Side-chain swaps in an antibody Fv against the Emalynvirus tail terminator

Target, the tail terminator from Emalynvirus: MIGLLRELNPGLSVSQDRPKSRPQSFIVVDLVGGSEDVTGTLTEPVFAIQCYATNTGDAESLCGLVLAQCKSSQFTLHGDVQFRGWRTESIPYPFPDPLVADRRRWQFTGAFGISNRKKG

Starting Fv, numbered sequentially along each chain: VH: QVQLVQSGAEVKKPGSSVKVSCKASGGTISNYYVSWVRQAPGQGLEWMGGIMPSGDYENYAQKFQGRVTITADESTSTAYMELSSLRSEDTAVYYCARGPRGSTTLRFWGQGTLVTVSS VL: DIQMTQSPSSLSASVGDRVTITCRASQSIESSLNWYQQKPGKAPKLLIYAASRLQSGVPSRFSGSGSGTDFTLTISSLQPEDFATYYCQQLYNLSFTFGQGTKVEIK

Predicted starting complex, target first:
Amino acid sequence: MIGLLRELNPGLSVSQDRPKSRPQSFIVVDLVGGSEDVTGTLTEPVFAIQCYATNTGDAESLCGLVLAQCKSSQFTLHGDVQFRGWRTESIPYPFPDPLVADRRRWQFTGAFGISNRKKG
Amino acid sequence: QVQLVQSGAEVKKPGSSVKVSCKASGGTISNYYVSWVRQAPGQGLEWMGGIMPSGDYENYAQKFQGRVTITADESTSTAYMELSSLRSEDTAVYYCARGPRGSTTLRFWGQGTLVTVSS
Amino acid sequence: DIQMTQSPSSLSASVGDRVTITCRASQSIESSLNWYQQKPGKAPKLLIYAASRLQSGVPSRFSGSGSGTDFTLTISSLQPEDFATYYCQQLYNLSFTFGQGTKVEIK
Repeated sequence: MIGLLRELNPGLSVSQDRPKSRPQSFIVVDLVGGSEDVTGTLTEPVFAIQCYATNTGDAESLCGLVLAQCKSSQFTLHGDVQFRGWRTESIPYPFPDPLVADRRRWQFTGAFGISNRKKG
Repeated sequence: QVQLVQSGAEVKKPGSSVKVSCKASGGTISNYYVSWVRQAPGQGLEWMGGIMPSGDYENYAQKFQGRVTITADESTSTAYMELSSLRSEDTAVYYCARGPRGSTTLRFWGQGTLVTVSS
Repeated sequence: DIQMTQSPSSLSASVGDRVTITCRASQSIESSLNWYQQKPGKAPKLLIYAASRLQSGVPSRFSGSGSGTDFTLTISSLQPEDFATYYCQQLYNLSFTFGQGTKVEIK
């Protein structure tokens, strides 16, 4: 997920943790769950994608773009990871971060079917 | 290679609307962010807005919010930009552009469409 | 909106010269900056993305550097075909603003 979003948004901060030196806008990707298929060869991680900006309109718009990028990346290959179907679990909603008072945060959640390229 | 082919030049009166088309000649536009950029004579580039059809996502520059509408027809691989309430300062060449799938980078550009607004 | 200011507005140089164009953002944009070349009557052409990454098919005499607020496009040895106007663009926030352009003329 992080590698995909970095490729699609080169030069923008995308990470698992909030950056120490917080840029005005950035994206945090949390793995919040997942499943395997009955064969054990396909995994379906569930992600929470958190979009920070200095105002709520910018955070909402960034969150919408990133959700659209997830949908547009279905059935594509990035590095050794084959992305399969995307499923939106929740559409973007405001989700304030109490530890980051000078930013607005919007979040969406969704699942990606993935497999390693070498397993096909 | 990807070609973006735009509709022909137009002459419009103030207060009217113009709709410029941008057709992708080698595939779909569904998974691509298609941007619209204009350039007034002798002036710089100005981003207007963009659309990614597969994500139901569109966004607009604040300057054009309320006057510009960007749409897409996925079945014909064509994006459209409509600018309403035209003024003489809207005289410009209008470009469509897109990047790789999902990217907002402007790698591939249409040939441009001259829109002239005169009374 | 993030304002992008280019310097100089125009310059004249000879073939073989090293040319440097700067772009300054009104706030930090990290490395989310592209450079374009535009020749008269033509659509812009992407040269550099993510501040320093050379687009496929672009000659290696072009390079980009910088992060944060200050960015530079360099042409190491100016060629006759490099006579054009150059634009920076920020992609950091969703206003995607361009600089005003720098016209490079050959003496």

Every structure here is a computed model of target and binder, and every binding outcome is a prediction, not a measurement.

The first mutant swaps G to L at heavy-chain position 102 and S to T at 103, both in CDR-H3. It is a drop, predicted to bind worse than the starting design. L102 keeps glycine's backbone hydrogen bond to target Q69 and adds packing against L8, S72 and S73, while T103 settles against L8, which serine only grazed. Elsewhere some contacts form and others break, including a hydrogen bond from heavy-chain Y57 to target S61. The added bulk may shift the fit, but neither swap can be blamed individually.

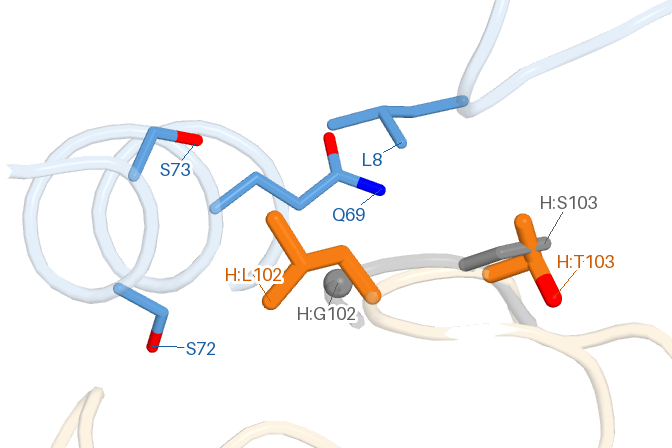
Heavy-chain G to L at 102 and S to T at 103 beside target L8, Q69, S72 and S73, with old side chains gray, new ones orange and target residues blue. Throughout, dashed lines are the polar contacts of just the one model drawn; the text follows the consensus of the predictions, so the two can differ.

Change: Y to W at heavy-chain position 57, in CDR-H2. Predicted verdict: neutral for binding. Tyrosine lies against a target helix at G64, L65 and A68 and hydrogen bonds to S61. Tryptophan keeps the packing without the hydrogen bonding, and its broader ring may make up the difference. The starting design stays.

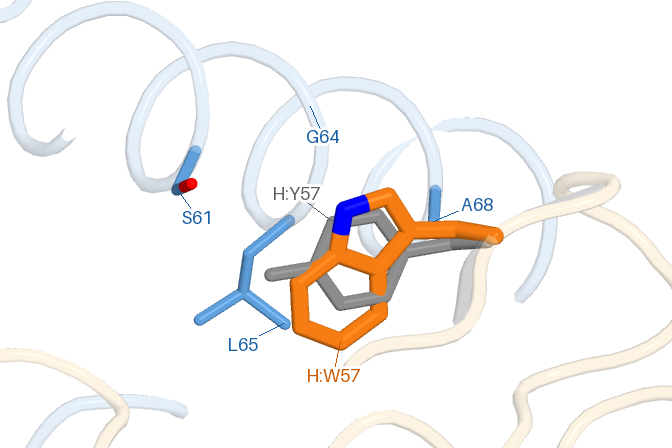
Heavy-chain Y to W at 57, with target S61, G64, L65 and A68.

What swapping L to I at light-chain position 94 does to predicted binding is essentially nothing. This CDR-L3 residue still rests on target S61 but trades L65 for L62, apparently one hydrophobic contact for an equivalent one. Light-chain Q27 and S32 gain contacts with target Q24 and G11 to no net benefit, and the swap is not kept.

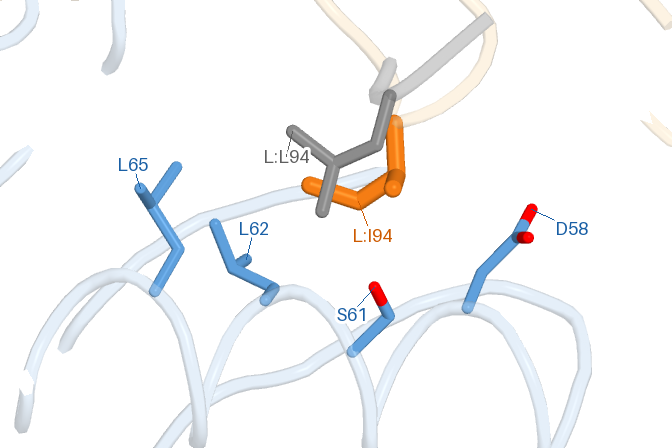
Light-chain L to I at 94, with target D58, S61, L62 and L65.

The mutant with G to H at heavy-chain position 55 and A to Q at light-chain position 50 is a drop, expected to bind far worse. In CDR-H2, G55 just brushes target A68 and K71, and in CDR-L2, A50 sits against target P10. The mutant cannot be placed reliably on the target, so its contacts are unknown. Both swaps enlarge a small residue, and either could crowd the interface.

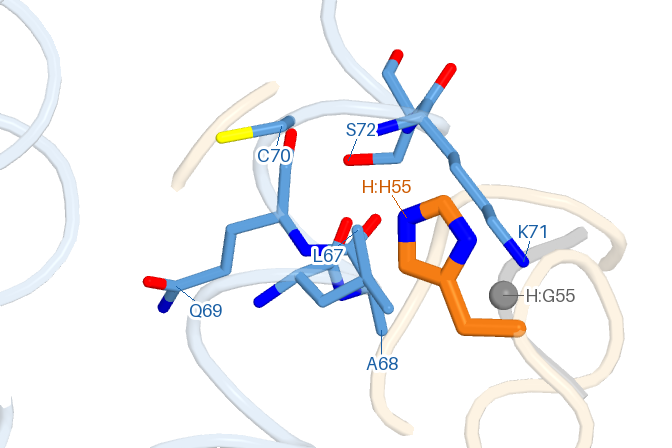
Heavy-chain G to H at 55, laid onto the earlier design's pose near target A68, K71 and S72.

Change: Y to W at light-chain position 92, in CDR-L3. Predicted verdict: strongly destabilizing for binding. Tyrosine packs against target L12 and S25 and hydrogen bonds to the backbone of Q24 and S25. Tryptophan spreads onto P23 and Q24 as well but makes no such bonds. The exposed backbone of this target loop seems to need a well-placed polar partner more than extra ring surface.

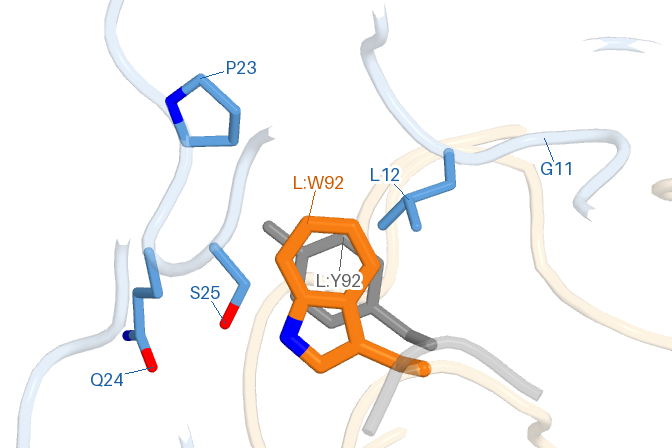
Light-chain Y to W at 92, with target L12, P23, Q24 and S25.

Relative to the best design so far, still the starting one, G to D at heavy-chain position 55 sharply reduces predicted binding. The glancing contact with target A68 and K71 gives way to a model with no dependable pose. A swap here is thus enough on its own to cause a large loss. Glycine may be needed for lack of room, or because it allows a backbone turn that other residues resist.

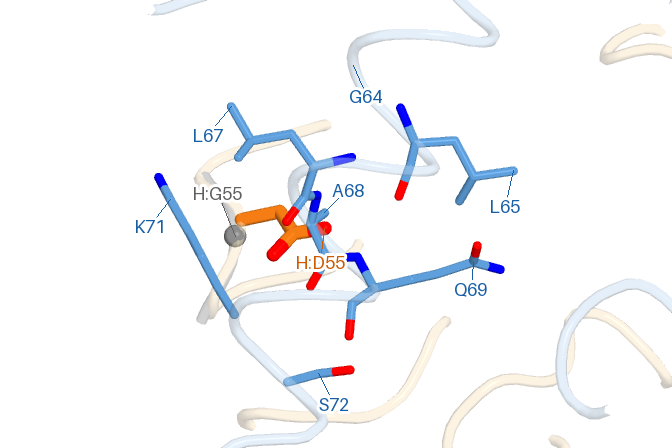
Heavy-chain G to D at 55, laid onto the earlier design's pose near target A68, K71 and S72.

The mutant with R to Q at heavy-chain position 101, in CDR-H3, is a keeper, predicted to bind better. Arginine packs against target S72 and T76 and hydrogen bonds to the S72 backbone. Glutamine keeps all of that and adds hydrogen bonds to the side chains of S72, S73 and H78. Its shorter, neutral amide can both donate and accept, which plausibly suits this polar patch between a helix and a strand. This becomes the best design so far.

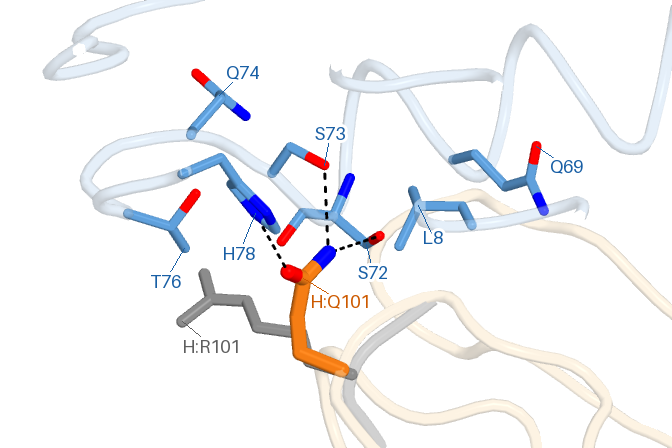
Heavy-chain R to Q at 101, with target S72, S73, T76 and H78.

Change: Y to H at heavy-chain position 57. Predicted verdict: strongly destabilizing for binding. In the best design so far, tyrosine covers target G64, L65 and A68, whereas the histidine mutant has no trustworthy pose. Glycine and alanine leave a shallow, open face on the helix, and a smaller, more polar ring probably covers it poorly.

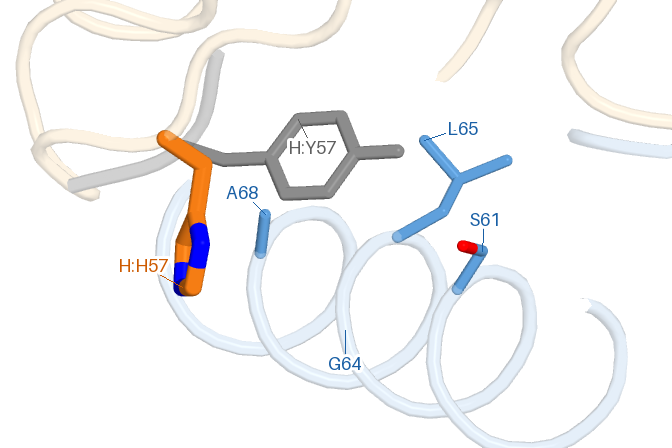
Heavy-chain Y to H at 57, laid onto the earlier design's pose at target S61, G64, L65 and A68.

What L to V at light-chain position 94 does to predicted binding is reduce it greatly. Leucine reaches target S61 and L65, but with valine the complex is too uncertain to read. Since isoleucine was tolerated, branching near the backbone is an unlikely cause. Valine is a carbon smaller and may simply fall short of the helix.

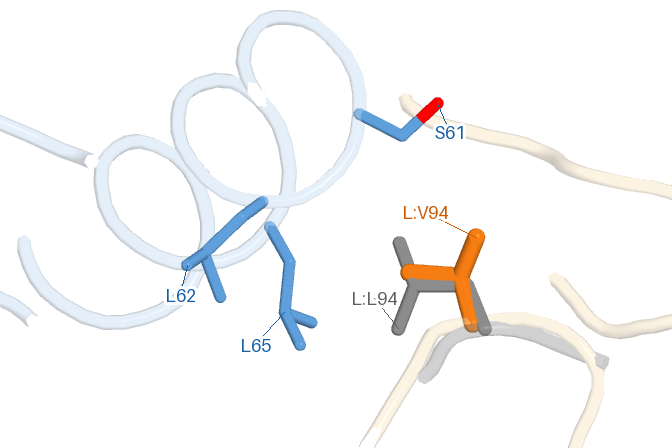
Light-chain L to V at 94, laid onto the earlier design's pose at target S61, L62 and L65.

The mutant pairing Y to W at heavy-chain position 57 with N to P at light-chain position 93 is a keeper, with better predicted binding. Tyrosine was only packing in the current model, while W57 hydrogen bonds to target S61 and still covers G64 and L65, though not A68. N93 had no lasting target contact, whereas P93 rests on S25 and may stiffen CDR-L3. Neighboring light-chain L94 picks up target D58 and L62, while heavy-chain T104 and light-chain E30 lose contacts with L65 and S13. Tryptophan alone was neutral on an earlier background and proline is untested alone, so the credit belongs to the pair. Both are carried forward.

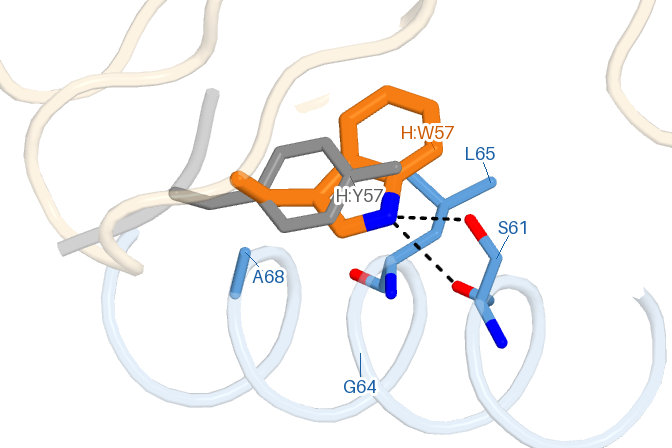
Heavy-chain Y to W at 57, with target S61, G64, L65 and A68.

Change: W to I at heavy-chain position 57. Predicted verdict: strongly destabilizing for binding. The indole bonds to target S61 and lies across G64 and L65, and no reliable pose emerges with isoleucine, which has neither a flat face nor a side-chain donor. Taken with the histidine result, this suggests a need for a large aromatic ring, beyond hydrophobicity alone.

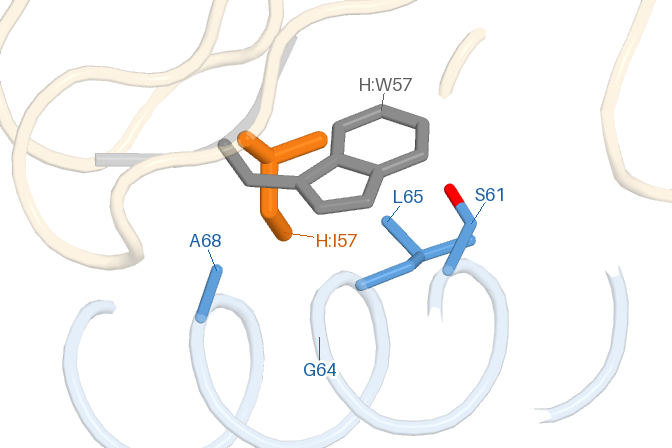
Heavy-chain W to I at 57, laid onto the earlier design's pose at target S61, G64, L65 and A68.

Against the best design so far, Y to D at light-chain position 92 cuts predicted binding steeply. The mutant's placement is unresolved, but aspartate lacks both the ring that packs on target L12 and S25 and the hydroxyl that can reach the backbone of Q24 and S25. Since tryptophan also fared badly, the site appears to need tyrosine's combination of ring and polar tip.

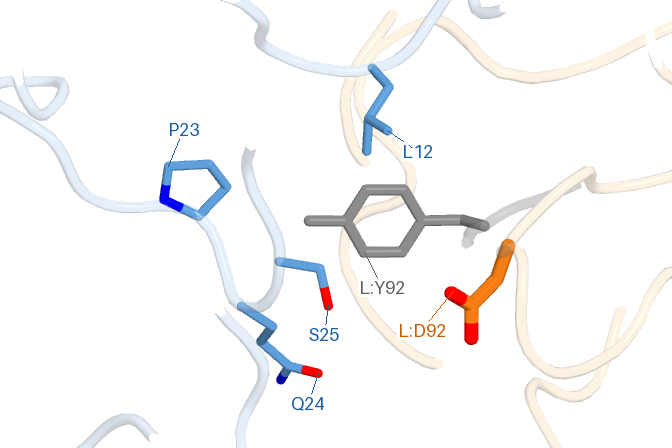
Light-chain Y to D at 92, laid onto the earlier design's pose at target L12, P23, Q24 and S25.

The mutant with Q to Y at heavy-chain position 101 is a drop, predicted to bind worse. Tyrosine keeps the hydrogen bond to the backbone of target S72 and packs against S72, S73 and T76, but gives up the bonds to the S72, S73 and H78 side chains. Arginine lacked these too, which points to them as the source of glutamine's advantage.

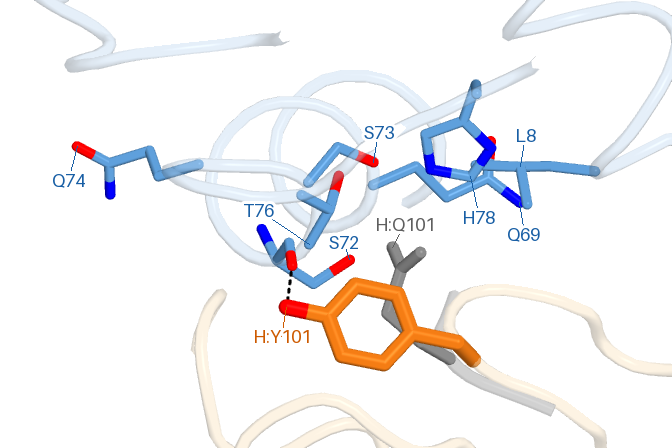
Heavy-chain Q to Y at 101, with target S72, S73, T76 and H78.

Changes: G to N at heavy-chain position 102 and Q to I at light-chain position 27, in CDR-L1. Predicted verdict: strongly destabilizing for binding. N102 keeps the backbone bond to target Q69, packs against L8 and S72, and hydrogen bonds to S72 and S73. I27 replaces a hydrogen bond to target Q24 with plain packing, and heavy-chain W57 loses its bonding to S61. Those losses may outweigh the gains, though the two swaps cannot be separated.

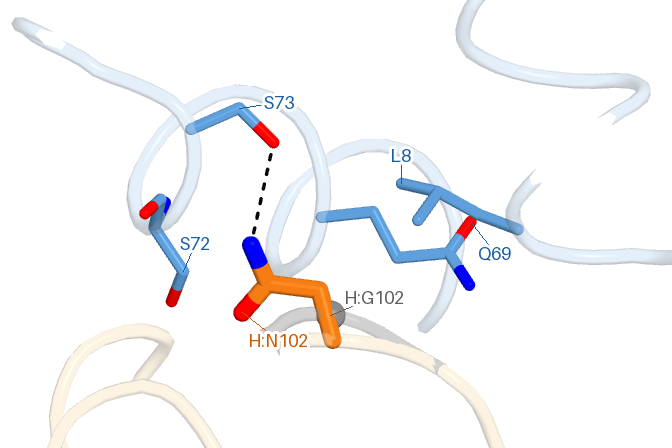
Heavy-chain G to N at 102, with target L8, Q69, S72 and S73.

What L to I at light-chain position 94 does to predicted binding, relative to the best design so far, is improve it. Isoleucine holds target S61 and L62 and lets go of D58, while light-chain P93 gains L62 and heavy-chain S54 gains S72. The same swap was neutral in the starting design, so its value depends on context, perhaps on the neighboring proline, which now shares the packing on L62. The swap is carried forward.

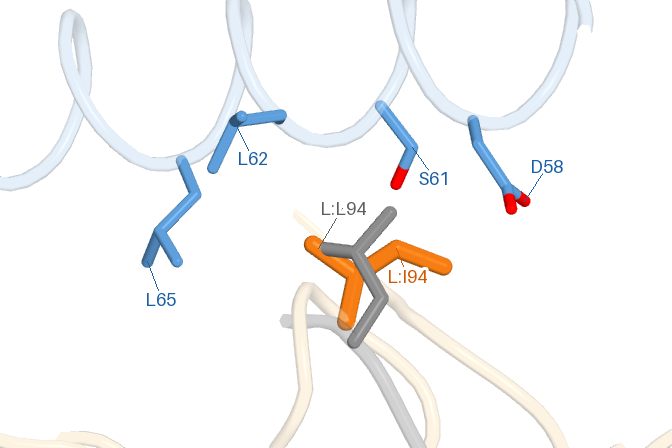
Light-chain L to I at 94, with target D58, S61, L62 and L65.

The mutant with G to D at heavy-chain position 102 is a drop, expected to bind far worse. Aspartate keeps the backbone bond to target Q69, packs against L8 and S72, and hydrogen bonds to S72 and S73, but heavy-chain Q101 loses its side-chain bonds to those same serines. The new residue seems to displace its neighbor while pressing a charge against a leucine. Every mutant with a side chain at 102 adds contacts there yet is predicted to bind worse, although only this one isolates the position.

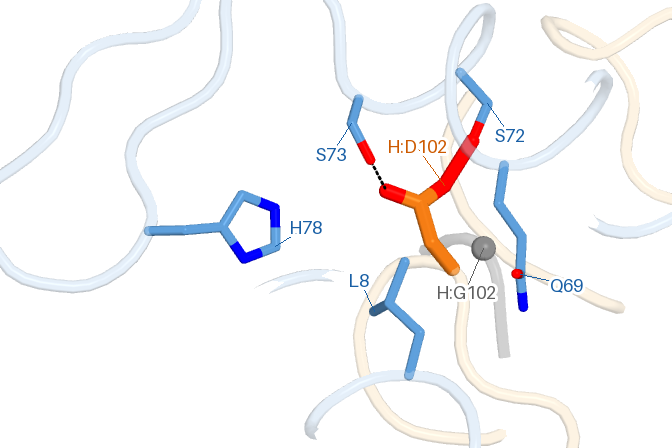
Heavy-chain G to D at 102, with target L8, Q69, S72, S73 and H78.

Change: S to N at heavy-chain position 103. Predicted verdict: strongly destabilizing for binding. Serine only skims target L8, whereas asparagine hydrogen bonds to its backbone. Meanwhile heavy-chain W57 loses a hydrogen bond to target S61, and heavy-chain Q101 and S54 lose contacts with S72. The larger residue may nudge the heavy chain out of its seat on the helix.

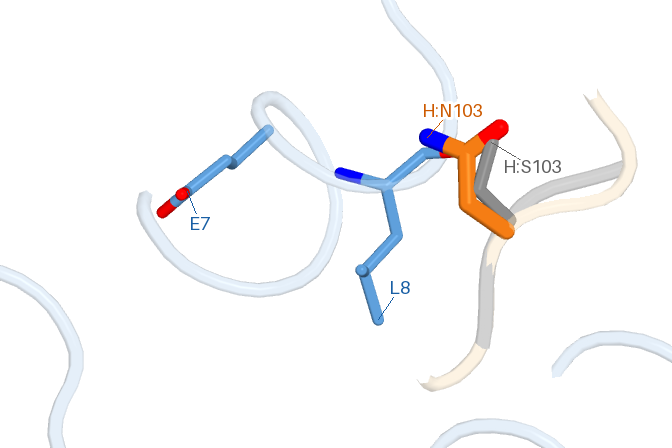
Heavy-chain S to N at 103, with target E7 and L8.

The best design overall carries heavy-chain Y to W at 57 and R to Q at 101, with light-chain N to P at 93 and L to I at 94. It is predicted to bind far better than the starting design, and its interface is modeled with confidence.

Final sequence: VH: QVQLVQSGAEVKKPGSSVKVSCKASGGTISNYYVSWVRQAPGQGLEWMGGIMPSGDWENYAQKFQGRVTITADESTSTAYMELSSLRSEDTAVYYCARGPQGSTTLRFWGQGTLVTVSS VL: DIQMTQSPSSLSASVGDRVTITCRASQSIESSLNWYQQKPGKAPKLLIYAASRLQSGVPSRFSGSGSGTDFTLTISSLQPEDFATYYCQQLYPISFTFGQGTKVEIK

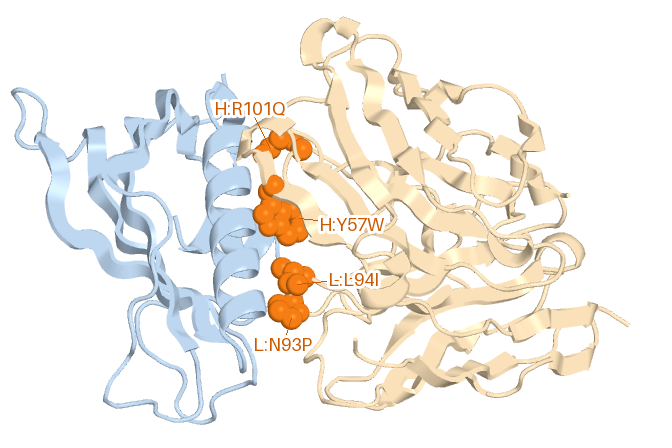
The whole final complex, with the target pale blue, the binder pale orange and the side chains that differ from the start as orange spheres.

For this target, the predictions favor a large aromatic at heavy-chain 57, lying on the helix at target G64 and L65 within hydrogen-bonding reach of S61. They favor glutamine at heavy-chain 101 for the polar cluster of target S72, S73 and H78, and tyrosine at light-chain 92 to pack on L12 while bonding to the backbone of Q24 and S25. Light-chain 94 needs a hydrophobic side chain larger than valine against target S61 and L62, and isoleucine does best in the design that also has proline at 93.

The predictions disfavor histidine or isoleucine at heavy-chain 57, tryptophan or aspartate at light-chain 92, and growth at the small heavy-chain positions, where G55, G102 and S103 are best left alone. Extra contacts are not enough in these models, particularly when they cost established hydrogen bonds to target S61, S72, S73 or the Q24 and S25 backbone.